Antibody Fv substitutions against a bacterial calmodulin

Target, annotated as bacterial calmodulin: MARFAFIDHMRKEFIFEITDQAKIDKARNILSGNEPHEVHVMGRIVKRPVSYNPGWSFHLDPATISFFAVAIEVCDASVSYVEDHLDEACGAFLPGCHWCPWSSKLTREVAEG

Starting Fv: VH: QVQLQQSGPELVRPGVSVKISCKGSGYTFTQHTIHWVKQSHAKSLEWIGVFSPLIDLPNYNQKFKGRATMTVDKSSSTAYMELARLTSEDSAIYYCARTGGRPDFRKGLLYWGQGTSVTVSS VL: DIVLTQSPASLAVSLGQRATISCRASESVYDEDLNYLNWFQQKPGQPPKLLISAASYRASGVPARFIGSGSGTDFSLNIHPVEEDDTAMYFCQQSKFLPYTFGGGTKLEIK

Structure prediction before any mutation:
């Protein structure tokens, strides 16, 4: 597994974990510029905090991380919007717990430590 | 070239369902959402919903939820919209549409199908 | 749902003059340096044609005489000079919030 950070358009940092090696490799290719198209982060949220993602009341399920190129209207929301509407999430808001923040930009790989 | 080709006109009786198809070509079908729009007369455009083939996930306008069902067949690059329990108010032209190219940060509906006329008559 | 109010409902303009169509949103459609307000032209028997995205960005192949402007809640489409081919219905549409919503349309005629 490996951990990465993204920021959204509100400049809010969010840290997530990836367990799938192919997705870890893709995240590294995005950071190095070798993948210039499918660069935005998506996955399913879990409505519990996790120690590696401080400041937020939810995290991304590490087994569900993927990357995408084109805005997906049904699951697009900022980090702060999800936090402020977390009780509504995984229902009418973010159906299926799918979250696809189109403004997400990977910034760094996070050391385990 | 991106093209959206819709199924032909439908003449149906009240109370039945209609299923409209929209075949996408000239692009990677699973990487773009498909929107559905109803036009009942010259000044009335209504958004029905959007479907993401990538995550197999719809979002419906509440006005149509429970009557409209959006699906896709990825192997044929075809989207479907089925509308149930039709009334005369459902007589309209139905369009499928897709946003522009990459990156799609502007979210304009650039590509449109030719429209499918549905007439509900008693 | 975001309500888009277009005015006027119809407009007759002399060839070569300026047509101005306004669209007001019930709440801001601005986010991340973009205004998610689009303009469409529609001629009889045809699907809507995207003219302007993000308030002011002309779609490929759209003539420079179509100018979109505005921000937040107040937007306009200006057509100058008006040509015969501009006889059509015009719609604004917002793409910030689901459900997407359309204005009530403006019929432009050349008198």
């Amino acid at each position: 597994m490996a951990r990465f950070a993204f920021i959204d358009h509100m400049r809010k940092e969010f840290i997530f974990e990836i367990t799938d090696q192919a997705k870890i490799d893709k995240a590294r290719n995005i950071l190095s510029g070798n993948e210039p198209h499918e660069v935005h982060v998506m996955g399913r949220i879990v409505k519990r905090p996790v120690s590696y993602n401080p400041g937020w009341s939810f995290h991304l399920d590490p087994a569900t991380i993927s990357f995408f190129a084109v805005a997906i209207e049904v699951c697009d929301a900022s980090v702060s919007y999800v936090e402020d509407h977390l009780d509504e999430a995984c229902g009418a808001f973010l159906p299926g717990c799918h979250w696809c923040p189109w403004s997400s930009k990977l910034t760094r790989e996070v050391a385990e430590g | 070239q991106v093209q959206l080709q819709q199924s032909g006109p439908e003449l149906v009786r009240p109370g039945v369902s209609v299923k409209i198809s929209c075949k996408g070509s000239g692009y990677t079908f699973t990487q773009h959402t498909i929107h559905w729009v109803k036009q009942s007369h010259a000044k009335s455009l209504e958004w029905i919903g959007v479907f993401s083939p990538l995550i197999d996930l719809p979002n419906y306008n509440q006005k149509f939820k429970g009557r409209a069902t959006m699906t896709v067949d990825k192997s044929s690059s075809t989207a479907y919209m089925e509308l149930a329990r039709l009334t005369s108010e459902d007589s309209a032209i139905y369009y499928c549409a897709r946003t522009g190219g990459r990156p799609d940060f502007r979210k304009g509906l650039l590509y449109w199908g030719q429209g499918t006329s549905v007439t509900v008559s008693s | 749902d975001i309500v888009l109010t277009q005015s006027p409902a119809s407009l007759a303009v002399s060839l070569g003059q300026r047509a101005t169509i306004s669209c007001r949103a019930s709440e801001s459609v601005y986010d991340e340096d973009l205004n998610y307000l689009n303009w469409f032209q529609q001629k009889p028997g045809q699907p809507p044609k995207l003219l302007i995205s993000a308030a002011s960005y002309r779609a490929s192949g759209v003539p420079a005489r179509f100018i979109g402007s505005g921000s937040g809640t107040d937007f306009s489409l200006n057509i100058h000079p008006v040509e015969e081919d501009d006889t059509a219905m015009y719609f604004c549409q917002q793409s910030k919030f689901l459900p997407y919503t359309f204005g009530g349309g403006t019929k432009l005629e050349i008198k």

The site consists mostly of target loops: A69 to D76, with H9, P95, H98 and W102 nearby. Binder residues are labelled VH or VL and numbered sequentially along each chain; unlabelled residues are the target's. All structures and binding outcomes here are computed, not measured. Each variant is made from and compared with the reference, the best design so far.

Variant 1. VH F105E + VL Y100R. VH F105 rests against W102, and VL Y100 hydrogen-bonds to E73. The pair raises predicted affinity and becomes the reference. VH E105 keeps the W102 contact, while VL R100 forms a salt bridge with E73. That charge pairing may outweigh the loss of hydrogen bonds from VH T33 and VH H35 to E73.

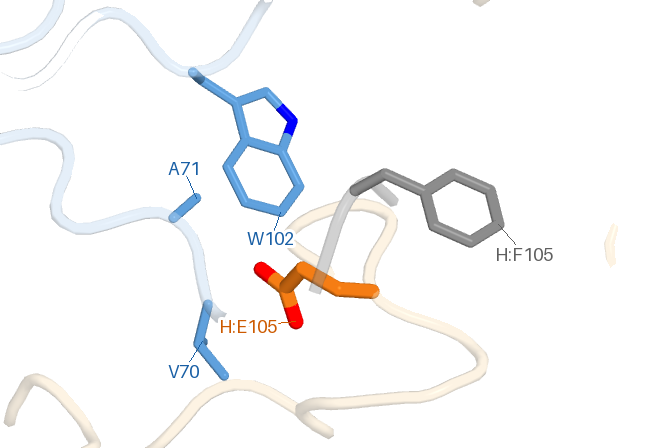
VH F105E near target V70, A71 and W102, with the old binder overlaid on the new pose (old side chain gray, new orange, target blue). Throughout, dashed lines are the polar contacts of just the one model drawn; the text goes by what most predictions agree on, which may be fewer bonds.

Variant 2. VH I55Y + VL L98Y. VH I55, in CDR-H2, lies against V74, C75 and H98; VL L98 touches E73. The change is computed to be strongly destabilizing for binding. The model cannot place the Fv reliably, perhaps because one or both rings fit poorly where aliphatic side chains sat.

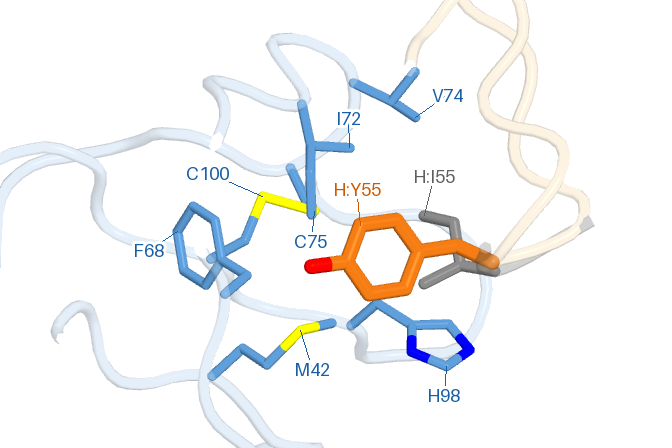
VH I55Y overlaid on the earlier pose, near target I72, V74, C75 and H98.

Variant 3. VH T33V + VH V50W + VH I55V. VH T33 contacts I72, VH V50 grazes V74, and VH I55 meets V74, C75 and H98. The prediction classes this variant as sharply affinity-reducing. No dependable pose emerges. Tryptophan may crowd V74, or the shorter valine at VH 55 may fill its space less well.

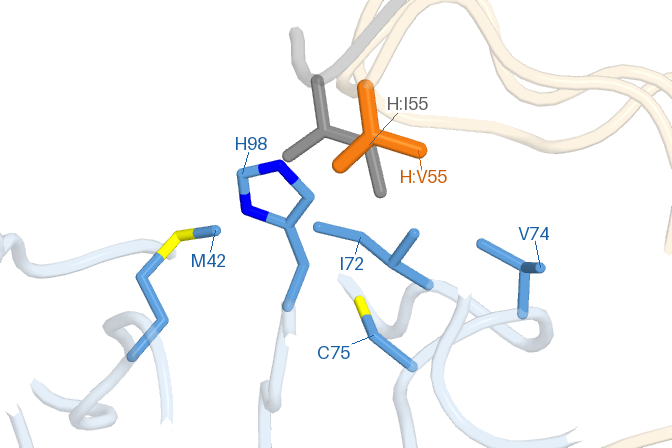
VH I55V near target V74, C75 and H98.

Variant 4. VH L54M + VH L57S + VH K107S. The old residues touch M42 (VH L54), P95 (VH L57), and A71 and E73 (VH K107). Predicted binding trails the reference by a wide margin. The pose is uncertain, but the serines remove nonpolar surface and a positive charge near an acidic loop, either of which could matter.

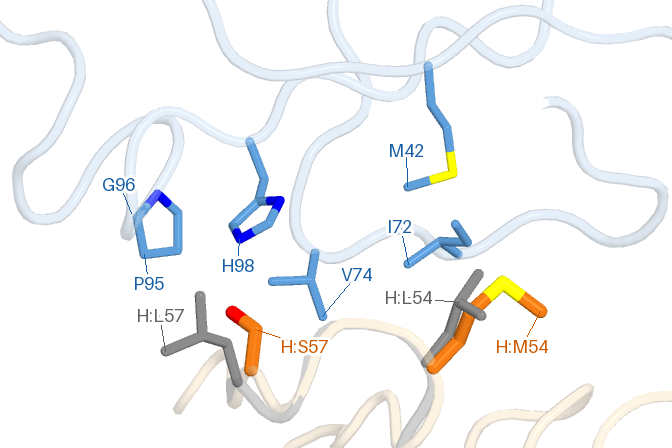
VH L54M + VH L57S overlaid on the earlier pose, near target M42, P95 and H98.

Variant 5. VH Q31N + VH R102P + VL R100Y. VH Q31 brushes E38 and V70, VH R102 lies along H37 and A69, and VL R100 pairs with E73. Versus the reference, the variant is expected to bind worse. VH N31 skims V70, VH P102 meets H37 and V70, and VL Y100 hardly reaches E73. VH T33 and VH H35 regain their hydrogen bonds to E73, which may not make up for the missing salt bridge.

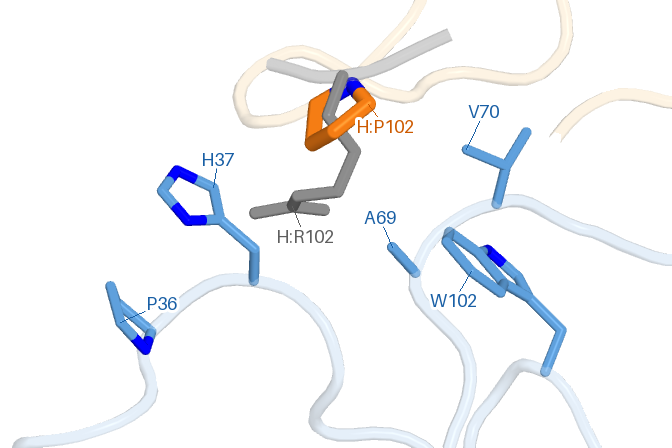
VH R102P near target H37, A69 and V70.

Variant 6. VH S52W + VL R100K. VH S52 sits at the edge of I72 and V74; VL R100 salt-bridges E73. The computed call is much worse. No pose is trustworthy. Tryptophan may not fit the serine's space, and lysine, though still positive, lacks arginine's reach and hydrogen-bonding geometry.

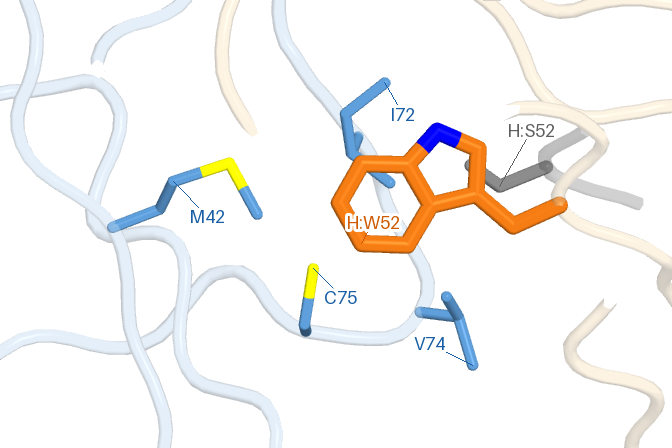
VH S52W near target I72, V74 and C75.

Variant 7. VH T33E + VL E32R. VH T33 touches I72, and VL E32 touches H9. These substitutions raise predicted affinity and are carried forward. VH E33 contacts I72 and E73 and hydrogen-bonds to the backbone of E73 and V74. VL R32 keeps H9 and adds a salt bridge to D76. The new bonds plausibly outweigh repulsion between VH E33 and E73, as well as VH R102's lost contacts with H37 and A69.

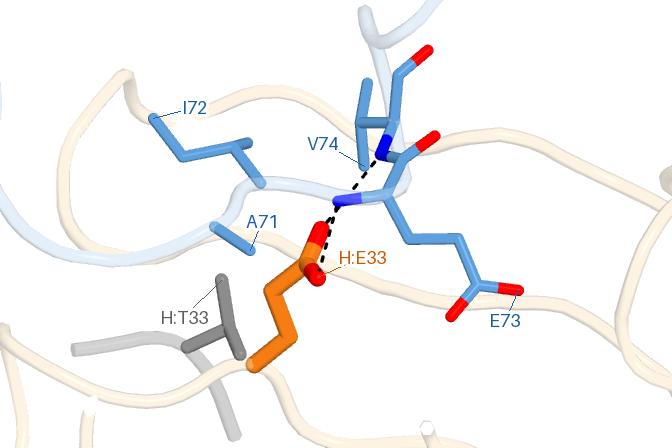
VH T33E beside target I72, E73 and V74.

Variant 8. VH N59M + VH E105V + VL R100Y. VH N59 touches V74 and hydrogen-bonds to the A92 backbone, VH E105 lies against W102, and VL R100 pairs with E73. The modelled verdict is strongly destabilizing for binding. VH M59 keeps V74 but loses the hydrogen bond, VH V105 only grazes W102, and VL Y100 offers E73 a neutral hydrogen bond. VH K107 picks up a salt bridge to E73, apparently too little to compensate.

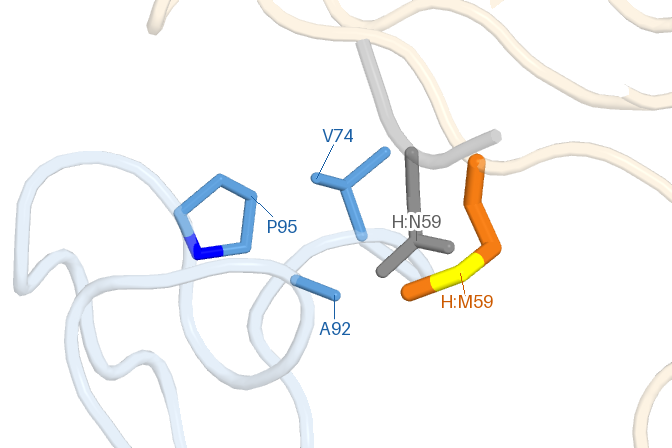
VH N59M near target V74, A92 and P95.

Variant 9. VH S52Y + VH P103A. VH S52 contacts V74, and VH P103, in CDR-H3, contacts W102. The variant is predicted to be severely affinity-reducing. Its placement is unreliable, as with tryptophan at VH 52, suggesting little room there for a ring, although the alanine may contribute.

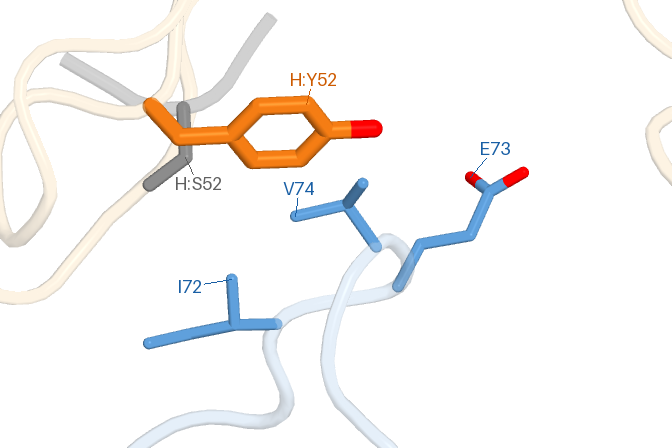
VH S52Y near target I72, E73 and V74.

Variant 10. VH E33P + VL S95A. VH E33 bonds to the backbone of E73 and V74, while VL S95 brushes E73. Computed binding falls behind the reference. VH P33 retains only I72, VL A95 has no steady contact, and VL R32 loses its D76 salt bridge. Proline's side chain cannot hydrogen-bond, a likely cost that new contacts elsewhere, including a bond from VL Y36 to W102, do not seem to repay.

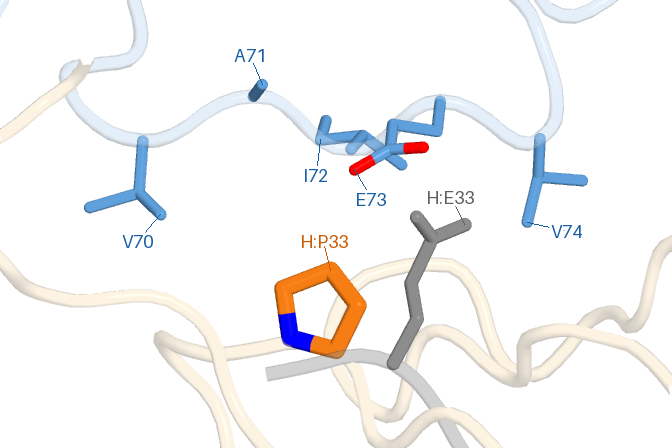
VH E33P beside target I72, E73 and V74.

Variant 11. VH L54T + VH P103S. VH L54 rests on I72, and VH P103 on W102. The variant is expected to bind better and becomes the reference. Both new residues keep those partners, and VH R102 gains a backbone-to-backbone hydrogen bond with A71. Removing proline may let CDR-H3 settle against the target, though alanine there did not rescue variant 9.

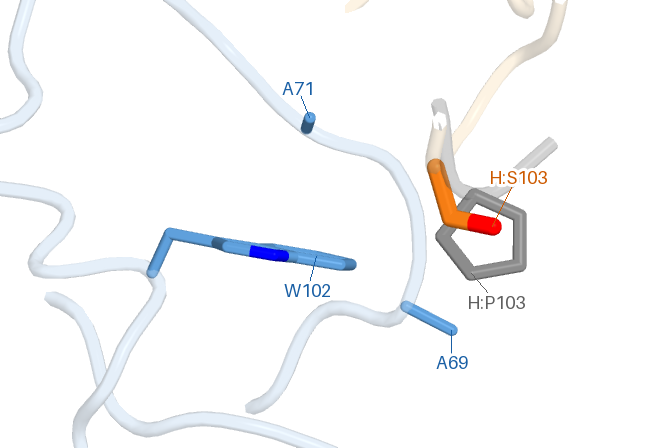
VH P103S near target A69, A71 and W102.

Variant 12. VH E33R + VL L98F. VH E33 touches I72 and holds the E73 and V74 backbone; VL L98 lies against E73. The predicted call is far worse. The model settles on no convincing pose. Arginine might seem suited to nearby E73, but it cannot accept hydrogen bonds from backbone amides as glutamate can. An aromatic at VL 98 is also suspect, as in variant 2.

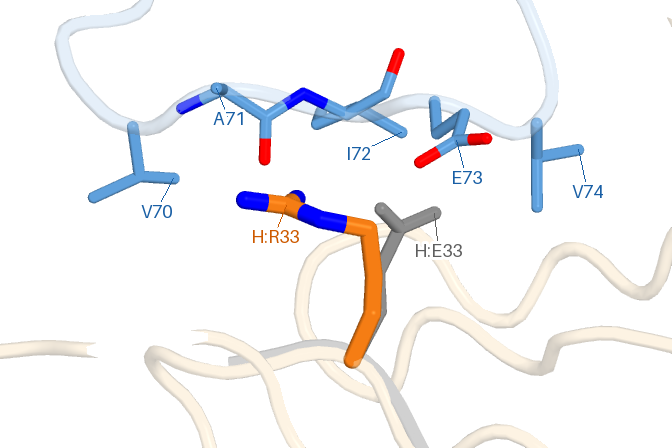
VH E33R overlaid on the earlier pose, near target I72, E73 and V74.

Variant 13. VH S52D + VH T54R. VH S52 touches V74, and VH T54 touches I72. Together the substitutions lower predicted affinity greatly. VH D52 shifts to I72, while VH R54 keeps I72 and hydrogen-bonds to the V70 and A71 backbone. VH R102 loses its A71 bond and VH S103 loses W102, so the arginine may be displacing CDR-H3. Aspartate beside nonpolar residues could also be costly.

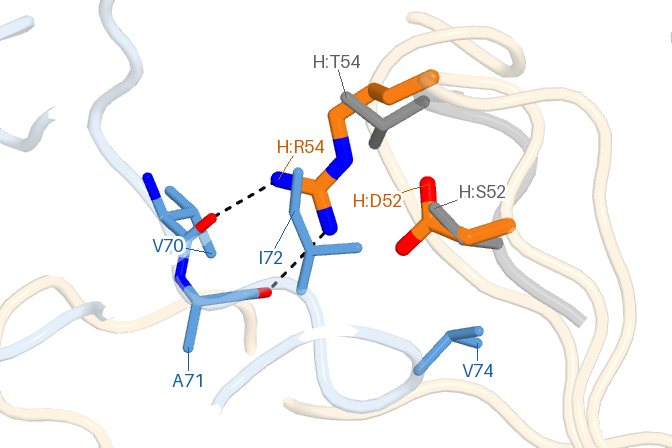
VH S52D + VH T54R near target V70, A71, I72 and V74.

Variant 14. VH I55F + VL R100I. VH I55 nestles against I72, V74 and C75, and VL R100 pairs with E73. The change is modelled as heavily destabilizing for binding. The pose is unresolved, but isoleucine cannot form the salt bridge, and phenylalanine may suit VH 55 no better than tyrosine.

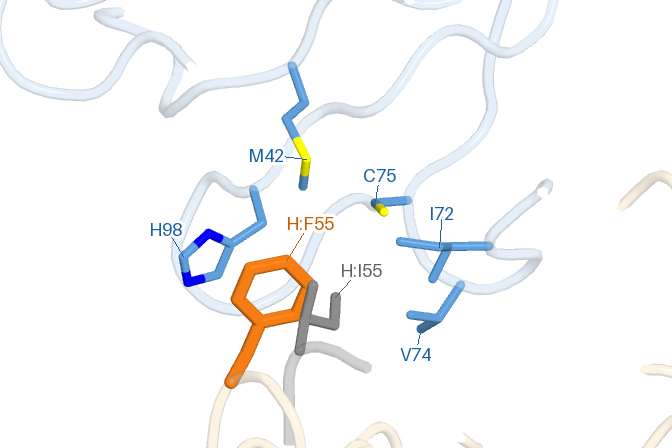
VH I55F near target I72, V74, C75 and H98.

Variant 15. VH K107R + VL S95G + VL L98K. VH K107 and VL S95 lightly touch E73, while VL L98 lies against it. The variant is computed to be affinity-enhancing and is kept. VH R107 contacts E73 and salt-bridges D76, VL K98 hydrogen-bonds to the E73 backbone while keeping its contact, and VL G95 remains marginal. Basic side chains plausibly complement this acidic stretch, though no single substitution can be credited.

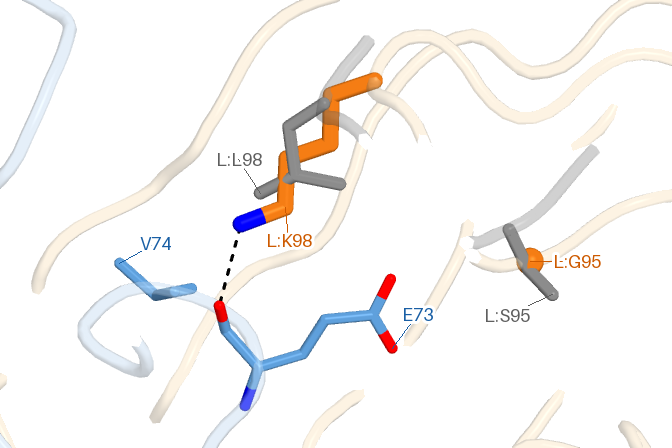
VL S95G + VL L98K near target E73 and V74.

Variant 15 is the best design overall, with a confidently modelled interface and far better predicted binding than the start. It carries VH T33E + L54T + P103S + F105E + K107R and VL E32R + S95G + L98K + Y100R.

Final Fv: VH: QVQLQQSGPELVRPGVSVKISCKGSGYTFTQHEIHWVKQSHAKSLEWIGVFSPTIDLPNYNQKFKGRATMTVDKSSSTAYMELARLTSEDSAIYYCARTGGRSDERRGLLYWGQGTSVTVSS VL: DIVLTQSPASLAVSLGQRATISCRASESVYDRDLNYLNWFQQKPGQPPKLLISAASYRASGVPARFIGSGSGTDFSLNIHPVEEDDTAMYFCQQGKFKPRTFGGGTKLEIK

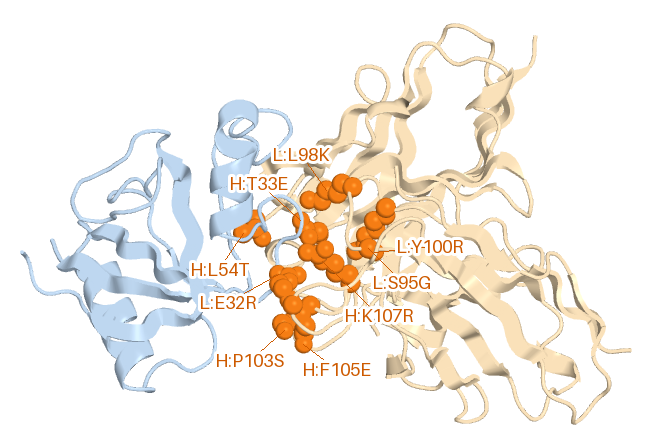
The final complex, with the target pale blue, the binder pale orange and side chains differing from the start as orange spheres.

Because substitutions were always tried together, the preferences at individual positions are inferences. The predictions favor positive charge around the target's acids: arginine at VL 100 for E73, arginines at VL 32 and VH 107 for D76, and lysine at VL 98 beside E73. They also favor hydrogen bonds to the target's backbone, from VH E33 to E73 and V74, VH N59 to A92, and the CDR-H3 main chain to A71.

Around I72, V74, C75 and P95, the favored side chains are small or aliphatic: VH V50, S52, T54, I55 and L57. VH S103 and VH E105 cover W102. The predictions argue against aromatics at VH 50, 52 and 55 or VL 98, against charges at VH 52 and 54, and against replacing VH E33, VH I55 or VL R100.